Engineer: The target is a phage tail assembly protein from Enterobacteriaceae: MESENTIILKKPITAHGEELKELTFREPTGKDIRKNGWPYTMSAGGNIILSGPVIAAYIQDLAGVNPAAVDSMHPTDVNTVGWKIAGFFLVD

The starting binder is a nanobody, numbered sequentially rather than by an antibody scheme: QVQLVESGGGLVQAGGSLRLSCAASGRTSSILKMGWFRQAPGKERDIVAAILVGTGETYYADSVKGRFTISRDNAKNTVYLQMNSLKPEDTAVYYCNAAYLGEDRTGPPQSWGQGTQVTVSS

The predicted pose of the binder on its target:
Amino acid sequence: MESENTIILKKPITAHGEELKELTFREPTGKDIRKNGWPYTMSAGGNIILSGPVIAAYIQDLAGVNPAAVDSMHPTDVNTVGWKIAGFFLVD
Amino acid sequence: QVQLVESGGGLVQAGGSLRLSCAASGRTSSILKMGWFRQAPGKERDIVAAILVGTGETYYADSVKGRFTISRDNAKNTVYLQMNSLKPEDTAVYYCNAAYLGEDRTGPPQSWGQGTQVTVSS
């Protein structure tokens, strides 16, 4: 159980008519993986890369925000959130 | 920090096989990827194979595809490189590598082992 599933945004966004200064994420399940796939892969040469479109889908589903809200996020916040989402897929 | 220790290197005849092992310790639950690189004398360190934790996705350099297999034992935080049909060109120091989840950075930080020598005689 992760009690720290909240990310404070560097730049607030608007979702559903409400200003959000943070995003709170539920933990993903097998259903989320079946729908969205994995949030990261390897490039040629073996480097880990985040899958931008998949990350965007996970933000929508895990934080409960609409696509326009995700589209408006500052790129630095997307990167921070992206690596946090990747962390849900690591095994203790 | 993540510490990595390689083992299993040695001298082998062309056409032979070796199995390398790399044991991870420290903050192992944050590891995203483990892999193997090699460096021959006078050359740069090149990727050989890598495996993503969780998904199991693998990557192989073209020069080793079909001959080398990377695998991971999740319970022991250990990655293996099975090297078959070895050629003299495979002679190098083989380094274990891990990329792990770190703080807010463009890419994940990495750790390297000390290396293990593989020598393939003709």

Where does it sit?

Analyst: In CDR1, Leu32 rests against target Tyr40, Ile48, Trp83 and Leu90. CDR2 covers much of the target's stretch from Trp38 to Ile48, while CDR3 meets target Trp83 and Leu90. All structures here are predictions, and every verdict on binding is computed from their interfaces rather than measured.

Engineer: In CDR2, Gly54 grazes target Trp38 and Phe89, and Thr55 leans on that tryptophan. Is Gly54 to Asn with Thr55 to Ile an upgrade?

Analyst: No, a predicted downgrade, so the starting design remains the incumbent, our best so far. The variant has no reliable placement, leaving no contacts to explain the result.

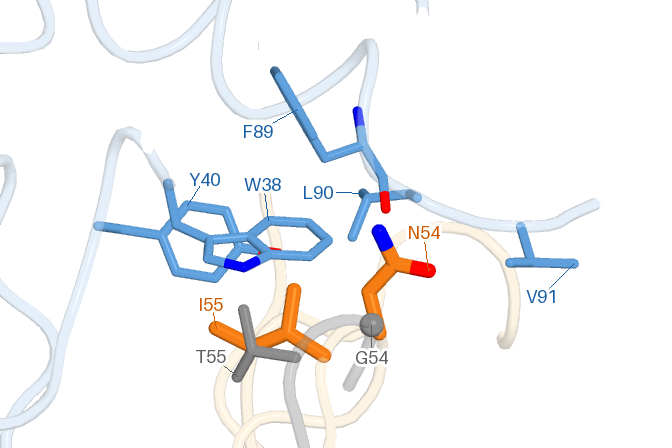
Gly54 to Asn and Thr55 to Ile are overlaid on the earlier pose near target Trp38 and Phe89, with old side chains gray, new ones orange and target residues blue. Here and below, any dashes link polar atoms that lie close in one sampled model; some don't hold up in repeat predictions, and the text doesn't count them.

Engineer: Ser30 in CDR1 brushes target Leu90, Leu52 in CDR2 packs against target Tyr40, Thr41, Met42 and Ile48, and Arg105 in CDR3 skims target Asn79 and Trp83. How do Ser30 to Arg, Leu52 to Ser and Arg105 to Thr affect the thermodynamic favourability of binding?

Analyst: It is predicted to go up, and all three carry forward. The new contacts are faint: Arg30 with target Gly87 and Leu90, Ser52 with target Tyr40, Met42 and Ile48, and Thr105 with target Asn79, Thr80 and Trp83. They don't explain the gain.

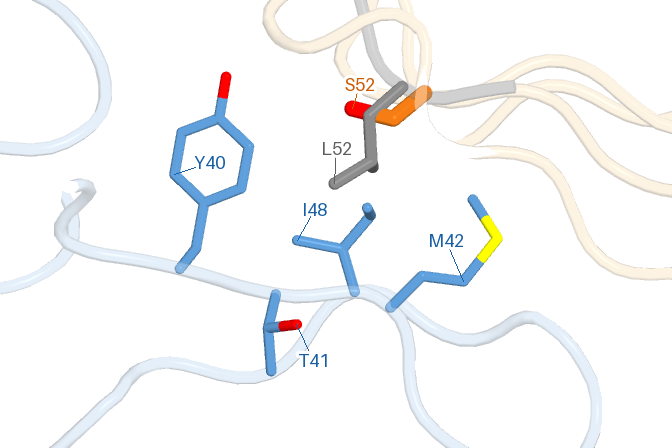
Leu52 to Ser is shown beside target Tyr40, Thr41, Met42 and Ile48.

Engineer: Thr55 now rests on target Trp38 and Tyr40, while Glu103 in CDR3 has no stable contact. Does Thr55 to Ser with Glu103 to Ala gain affinity?

Analyst: No, it reduces predicted affinity. Ser55 keeps only target Trp38, and Ala103 finds no partner. Threonine's methyl group may supply useful packing, though neither mutation is isolated.

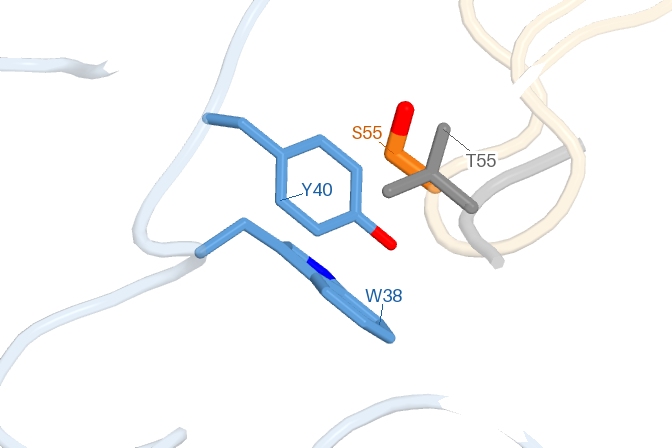
Thr55 to Ser appears with target Trp38 and Tyr40.

Engineer: In CDR3, Thr106 hydrogen-bonds through its backbone to target Asn79, and Pro109 has no lasting contact. Is Thr106 to His with Pro109 to Val an upgrade?

Analyst: Yes, a computed upgrade, and the new incumbent. His106 only brushes target Asn79, Thr80 and Trp83, and Val109 engages nothing consistently. The contacts offer no explanation, although replacing proline might let the loop settle differently.

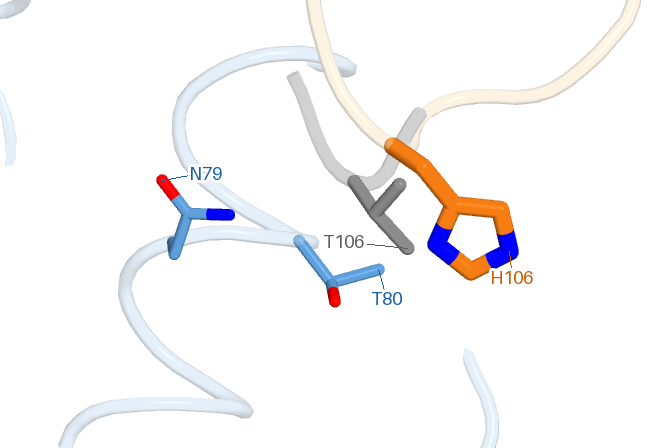
Thr106 to His is shown near target Asn79 and Thr80.

Engineer: Arg30 grazes target Gly87 and Leu90, and Thr105 currently lacks a steady partner. How do Arg30 to Lys and Thr105 to Glu affect the favourability of binding?

Analyst: It is essentially unaffected in the prediction, so the incumbent stays. Lys30 keeps the same charge and light contacts, while Glu105 skims target Ile7, Thr80, Trp83 and Lys84. Both positions seem peripheral.

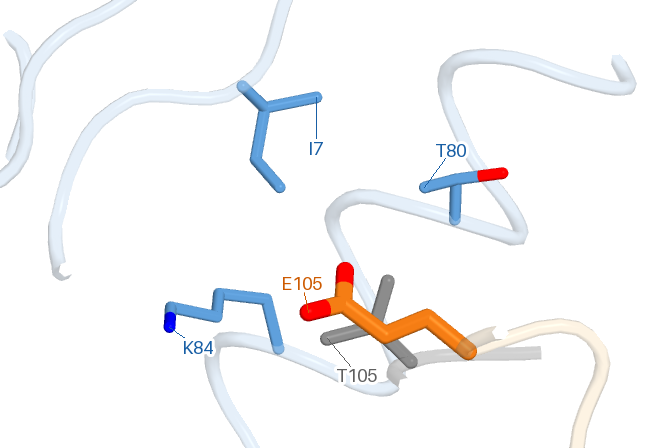
Thr105 to Glu appears with target Ile7, Thr80 and Lys84.

Engineer: Gly54 lightly touches target Trp38 and Tyr40. Glu57, also in CDR2, hydrogen-bonds to target Thr41 and the backbone of Met42, and packs against that methionine. Does Gly54 to Ile with Glu57 to Trp gain affinity?

Analyst: No, predicted affinity falls sharply. Ile54 merely grazes target Leu90, and Trp57 target Ala44. Binder Lys33 and Tyr59 also lose packing. Removing glutamate's hydrogen bonds is a plausible cost, but the isoleucine could contribute.

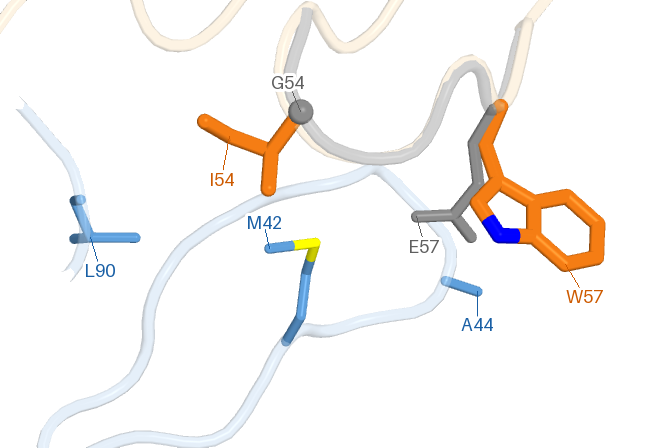
Glu57 to Trp and Gly54 to Ile appear near target Met42, Ala44 and Leu90, with the old binder overlaid on the new pose.

Engineer: Leu32 nestles against target Tyr40, Ile48 and Leu90, while Arg30 skims target Gly87 and Leu90. Is Arg30 to Ser with Leu32 to Ile an upgrade?

Analyst: No, a large predicted downgrade. Ile32 retains only target Leu90, and Ser30 brushes target Val91. Binder Lys33 trades target Met42 and Ile48 for new contacts with Gly46 and Asn47. Isoleucine branches nearer the backbone than leucine, which may spoil the fit.

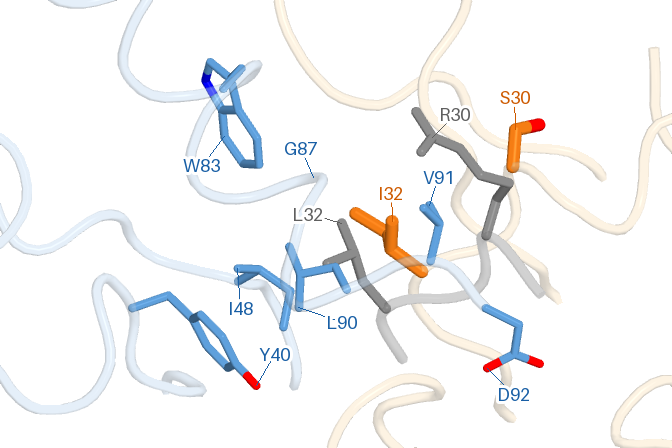
Leu32 to Ile and Arg30 to Ser are shown with target Tyr40, Ile48, Leu90 and Val91.

Engineer: Leu32 has those same partners, and Ser29 in CDR1 grazes target Leu90, Val91 and Asp92. What do Ser29 to Ile and Leu32 to Phe do to the favourability of binding?

Analyst: It goes down steeply in the prediction, and no trustworthy pose emerges. The ring may be too bulky for leucine's place, but that is conjecture.

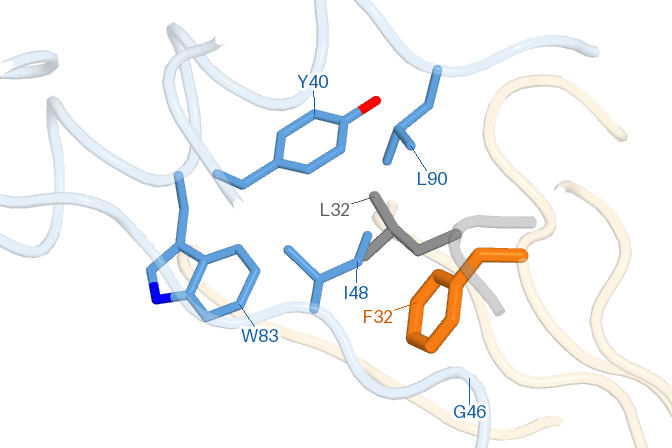
Leu32 to Phe appears among target Tyr40, Ile48, Trp83 and Leu90.

Engineer: Ala50 in CDR2 sits against target Met42, and Pro108 in CDR3 against target Trp83. Does Ala50 to Leu with Pro108 to Glu improve affinity?

Analyst: No, expected affinity is far lower, and the binder cannot be placed with confidence. Leucine might crowd the methionine, or charged glutamate might poorly replace proline against an aromatic ring.

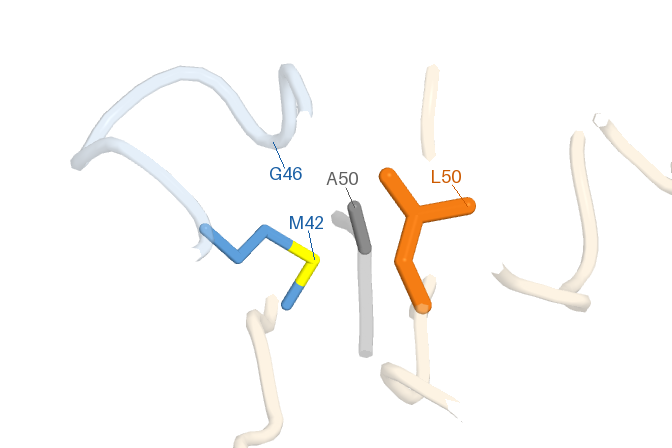
Ala50 to Leu is shown beside target Met42 and Gly46.

Engineer: Leu32 contacts target Tyr40, Ile48 and Leu90, Thr55 meets target Trp38, and Gly107 in CDR3 brushes target Trp83. Is combining Leu32 to Val, Thr55 to Ser and Gly107 to Leu an upgrade?

Analyst: No, a severe computed downgrade, without a dependable pose. Shortening two packing side chains could be responsible, but the three mutations can't be separated.

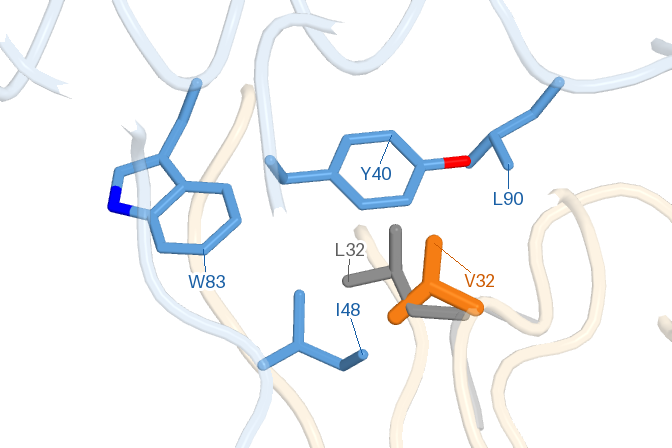
Leu32 to Val is overlaid on the earlier pose among target Tyr40, Ile48, Trp83 and Leu90.

Engineer: In CDR2, Val53 has no persistent contact, and Gly54 skims target Trp38 and Tyr40. How does binding favourability respond to Val53 to Thr with Gly54 to Leu?

Analyst: It goes up in the prediction, making this design the incumbent. Leu54 packs against target Trp38, Pro39, Tyr40 and Phe89, while Thr53 grazes target Tyr40 and Leu90. Binder Leu32 gains a backbone hydrogen bond to target Tyr40, though Glu57 loses its bond to target Thr41 and Lys33 its packing against target Met42. Covering an aromatic patch with leucine probably helps, although Thr53 may share the credit.

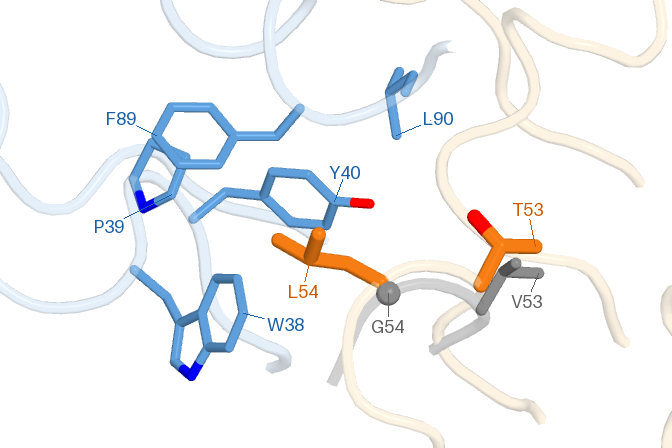
Gly54 to Leu and Val53 to Thr appear with target Trp38, Pro39, Tyr40, Phe89 and Leu90.

Engineer: Besides that backbone bond, Leu32 now packs against target Tyr40, Ile48, Trp83 and Leu90. Ser29 meets target Asp92, and Thr105 brushes target Thr80 and Trp83. Do Ser29 to Lys, Leu32 to Phe and Thr105 to Trp gain affinity?

Analyst: No, they greatly reduce modelled affinity. The pose shifts, Phe32 holds only target Ile48, and Lys29 skims target Val91 and Asp92. Trp105 lies against target Thr80, Trp83 and Lys84, but added packing at the edge apparently cannot offset a disrupted centre.

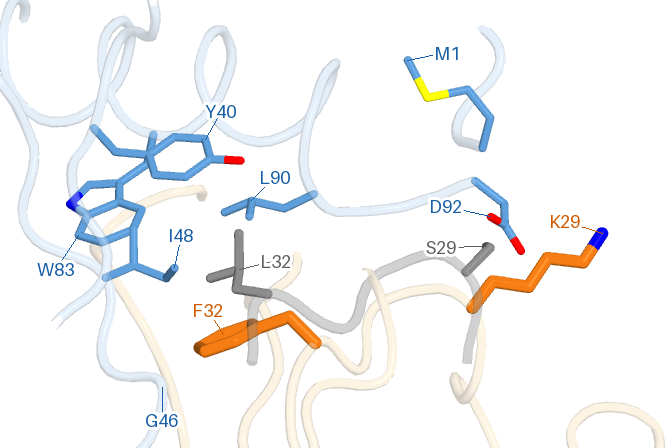
Leu32 to Phe and Ser29 to Lys are shown with target Tyr40, Ile48, Leu90 and Asp92.

Engineer: Leu54 covers target Trp38, Pro39, Tyr40 and Phe89, and Gly107 grazes target Trp83. Is Leu54 to Lys with Gly107 to Leu an upgrade?

Analyst: No, a major predicted downgrade. Leu107 rests on target Trp83, but Lys54 keeps only target Trp38, and binder Leu32 loses its backbone bond. A charged side chain probably suits the aromatic patch poorly.

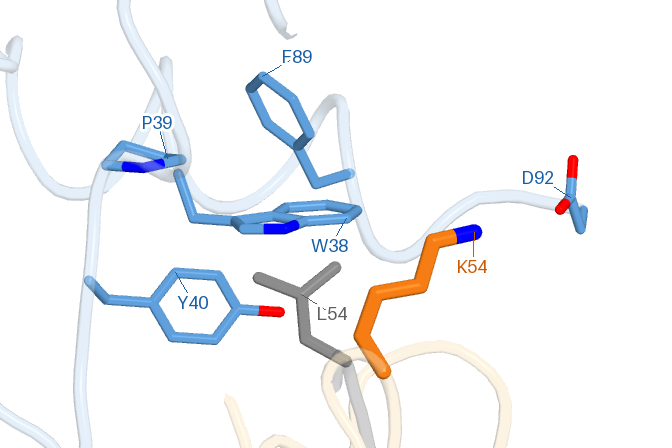
Leu54 to Lys appears beside target Trp38, Pro39, Tyr40 and Phe89.

Engineer: With Leu54 on that patch and Ser52 lightly touching target Tyr40 and Met42, how do Ser52 to Leu and Leu54 to Lys affect binding favourability?

Analyst: It is computed to drop a long way. Leu52 packs against target Met42 and Ile48. Lys54 leaves the patch for target Leu90 and Val91, hydrogen-bonding to the target backbone at Phe88 and Val91. Those bonds seem poor compensation, since binder Leu32 also loses hold of target Tyr40 and Ile48.

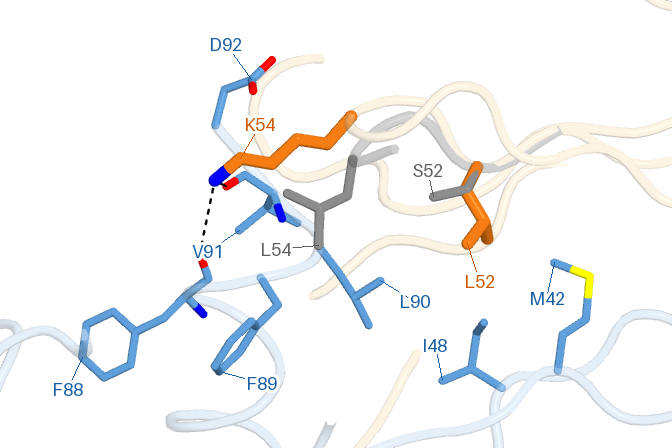
Leu54 to Lys and Ser52 to Leu appear near target Met42, Ile48, Phe88 and Val91, with the old binder overlaid on the new pose.

Engineer: Leu32 has its four partners and backbone bond, Ser52 skims target Tyr40 and Met42, and Thr55 leans on target Trp38. Do Leu32 to Ile, Ser52 to Leu and Thr55 to Ser raise affinity?

Analyst: No, predicted affinity is much lower. Leu52 meets target Tyr40, Met42 and Ile48, but Ile32 keeps just target Ile48 and Leu90, and Ser55 has no stable contact. Two seemingly conservative mutations may cost more packing than Leu52 restores.

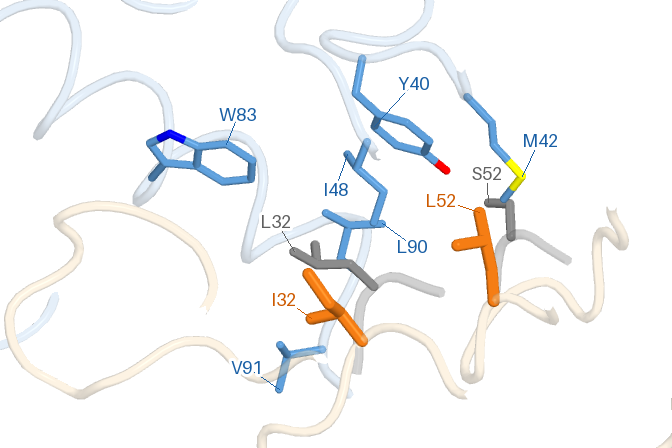
Leu32 to Ile and Ser52 to Leu are shown with target Tyr40, Met42, Ile48 and Leu90.

Engineer: Leu32 and Leu54 occupy neighbouring hydrophobic patches that share target Tyr40. Is Leu32 to Ile with Leu54 to Lys an upgrade?

Analyst: No, a steep downgrade in the prediction. Ile32 retains target Ile48 and Leu90, while Lys54 lies along target Leu90 and Val91 and forms a salt bridge with Asp92. Neither packs against the tyrosine, a loss the charge pair seemingly cannot repay.

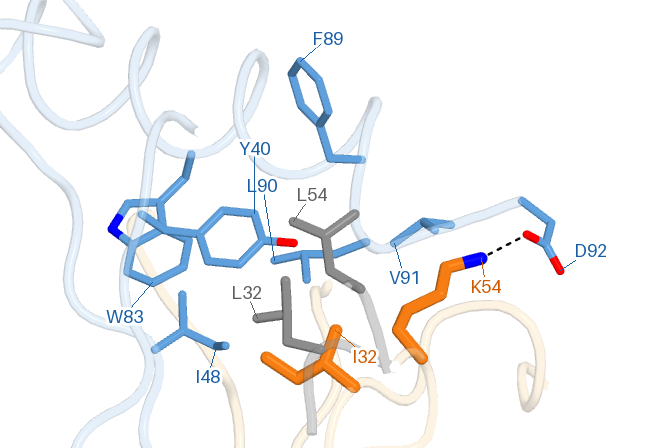
Leu32 to Ile and Leu54 to Lys appear with target Tyr40, Ile48, Leu90 and Asp92.

Engineer: In CDR3, Gly102 has no regular partner, and Gly107 brushes target Trp83. How do Gly102 to Ser and Gly107 to Leu affect binding favourability?

Analyst: It is predicted to stay about the same, so the incumbent stands. Ser102 finds no steady contact, and Leu107 packs against target Trp83 without evident benefit. That tolerance suggests Lys54 is the main liability in the design pairing it with Leu107.

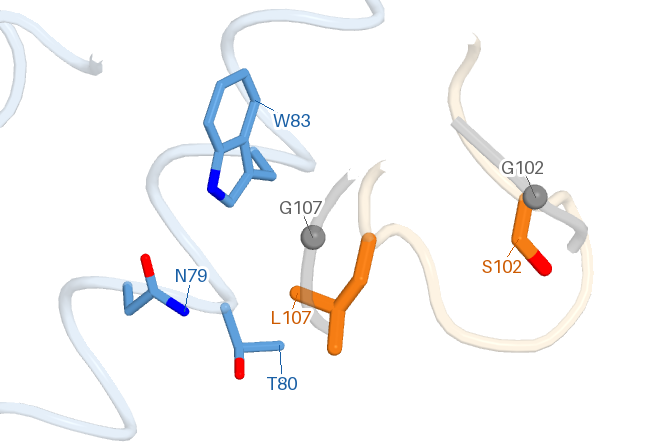
Gly107 to Leu and Gly102 to Ser are shown near target Asn79, Thr80 and Trp83.

Engineer: Which design is best overall?

Analyst: The incumbent, carrying Ser30 to Arg, Leu52 to Ser, Val53 to Thr, Gly54 to Leu, Arg105 to Thr, Thr106 to His and Pro109 to Val. Its interface is confidently modelled, and its predicted binding is far better than the starting design's. Its sequence is: QVQLVESGGGLVQAGGSLRLSCAASGRTSRILKMGWFRQAPGKERDIVAAISTLTGETYYADSVKGRFTISRDNAKNTVYLQMNSLKPEDTAVYYCNAAYLGEDTHGPVQSWGQGTQVTVSS

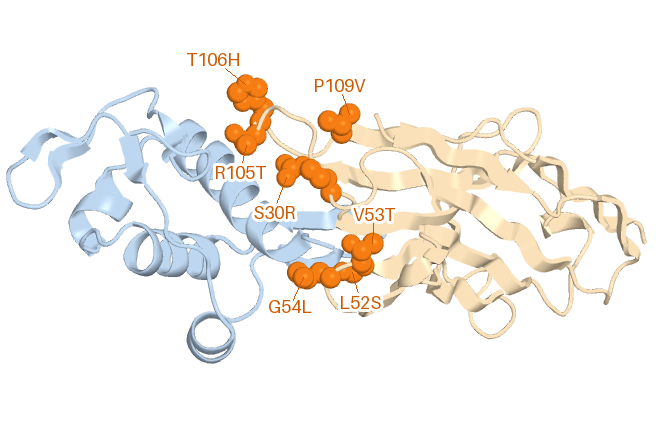
The whole final complex shows the target in pale blue and the binder in pale orange, with side chains that differ from the start as orange spheres.

Engineer: What does this target want from a binder?

Analyst: The predictions favour two well-fitted leucines around target Tyr40. Binder Leu32 also reaches target Ile48, Trp83 and Leu90, while Leu54 covers target Trp38, Pro39 and Phe89.

Around them, the favoured design keeps small Ala50 and Glu57 against target Met42, Thr55 against target Trp38, and nonpolar Leu101 and Pro108 against target Trp83. Binder Lys33 hydrogen-bonds to the backbone of target Gly46, and Tyr59 lies over target Gly45 and Gly46. Serine suffices at binder position 52, and positions 30, 105 and 107 tolerate some variety.

The predictions disfavour designs with Ile, Val or Phe at binder position 32, Lys, Asn or Ile at 54, Ser at 55, or added bulk at 50 or 57, although each comes with other mutations. Overall, they favour preserving the central hydrophobic fit over adding hydrogen bonds, salt bridges or large side chains at its expense.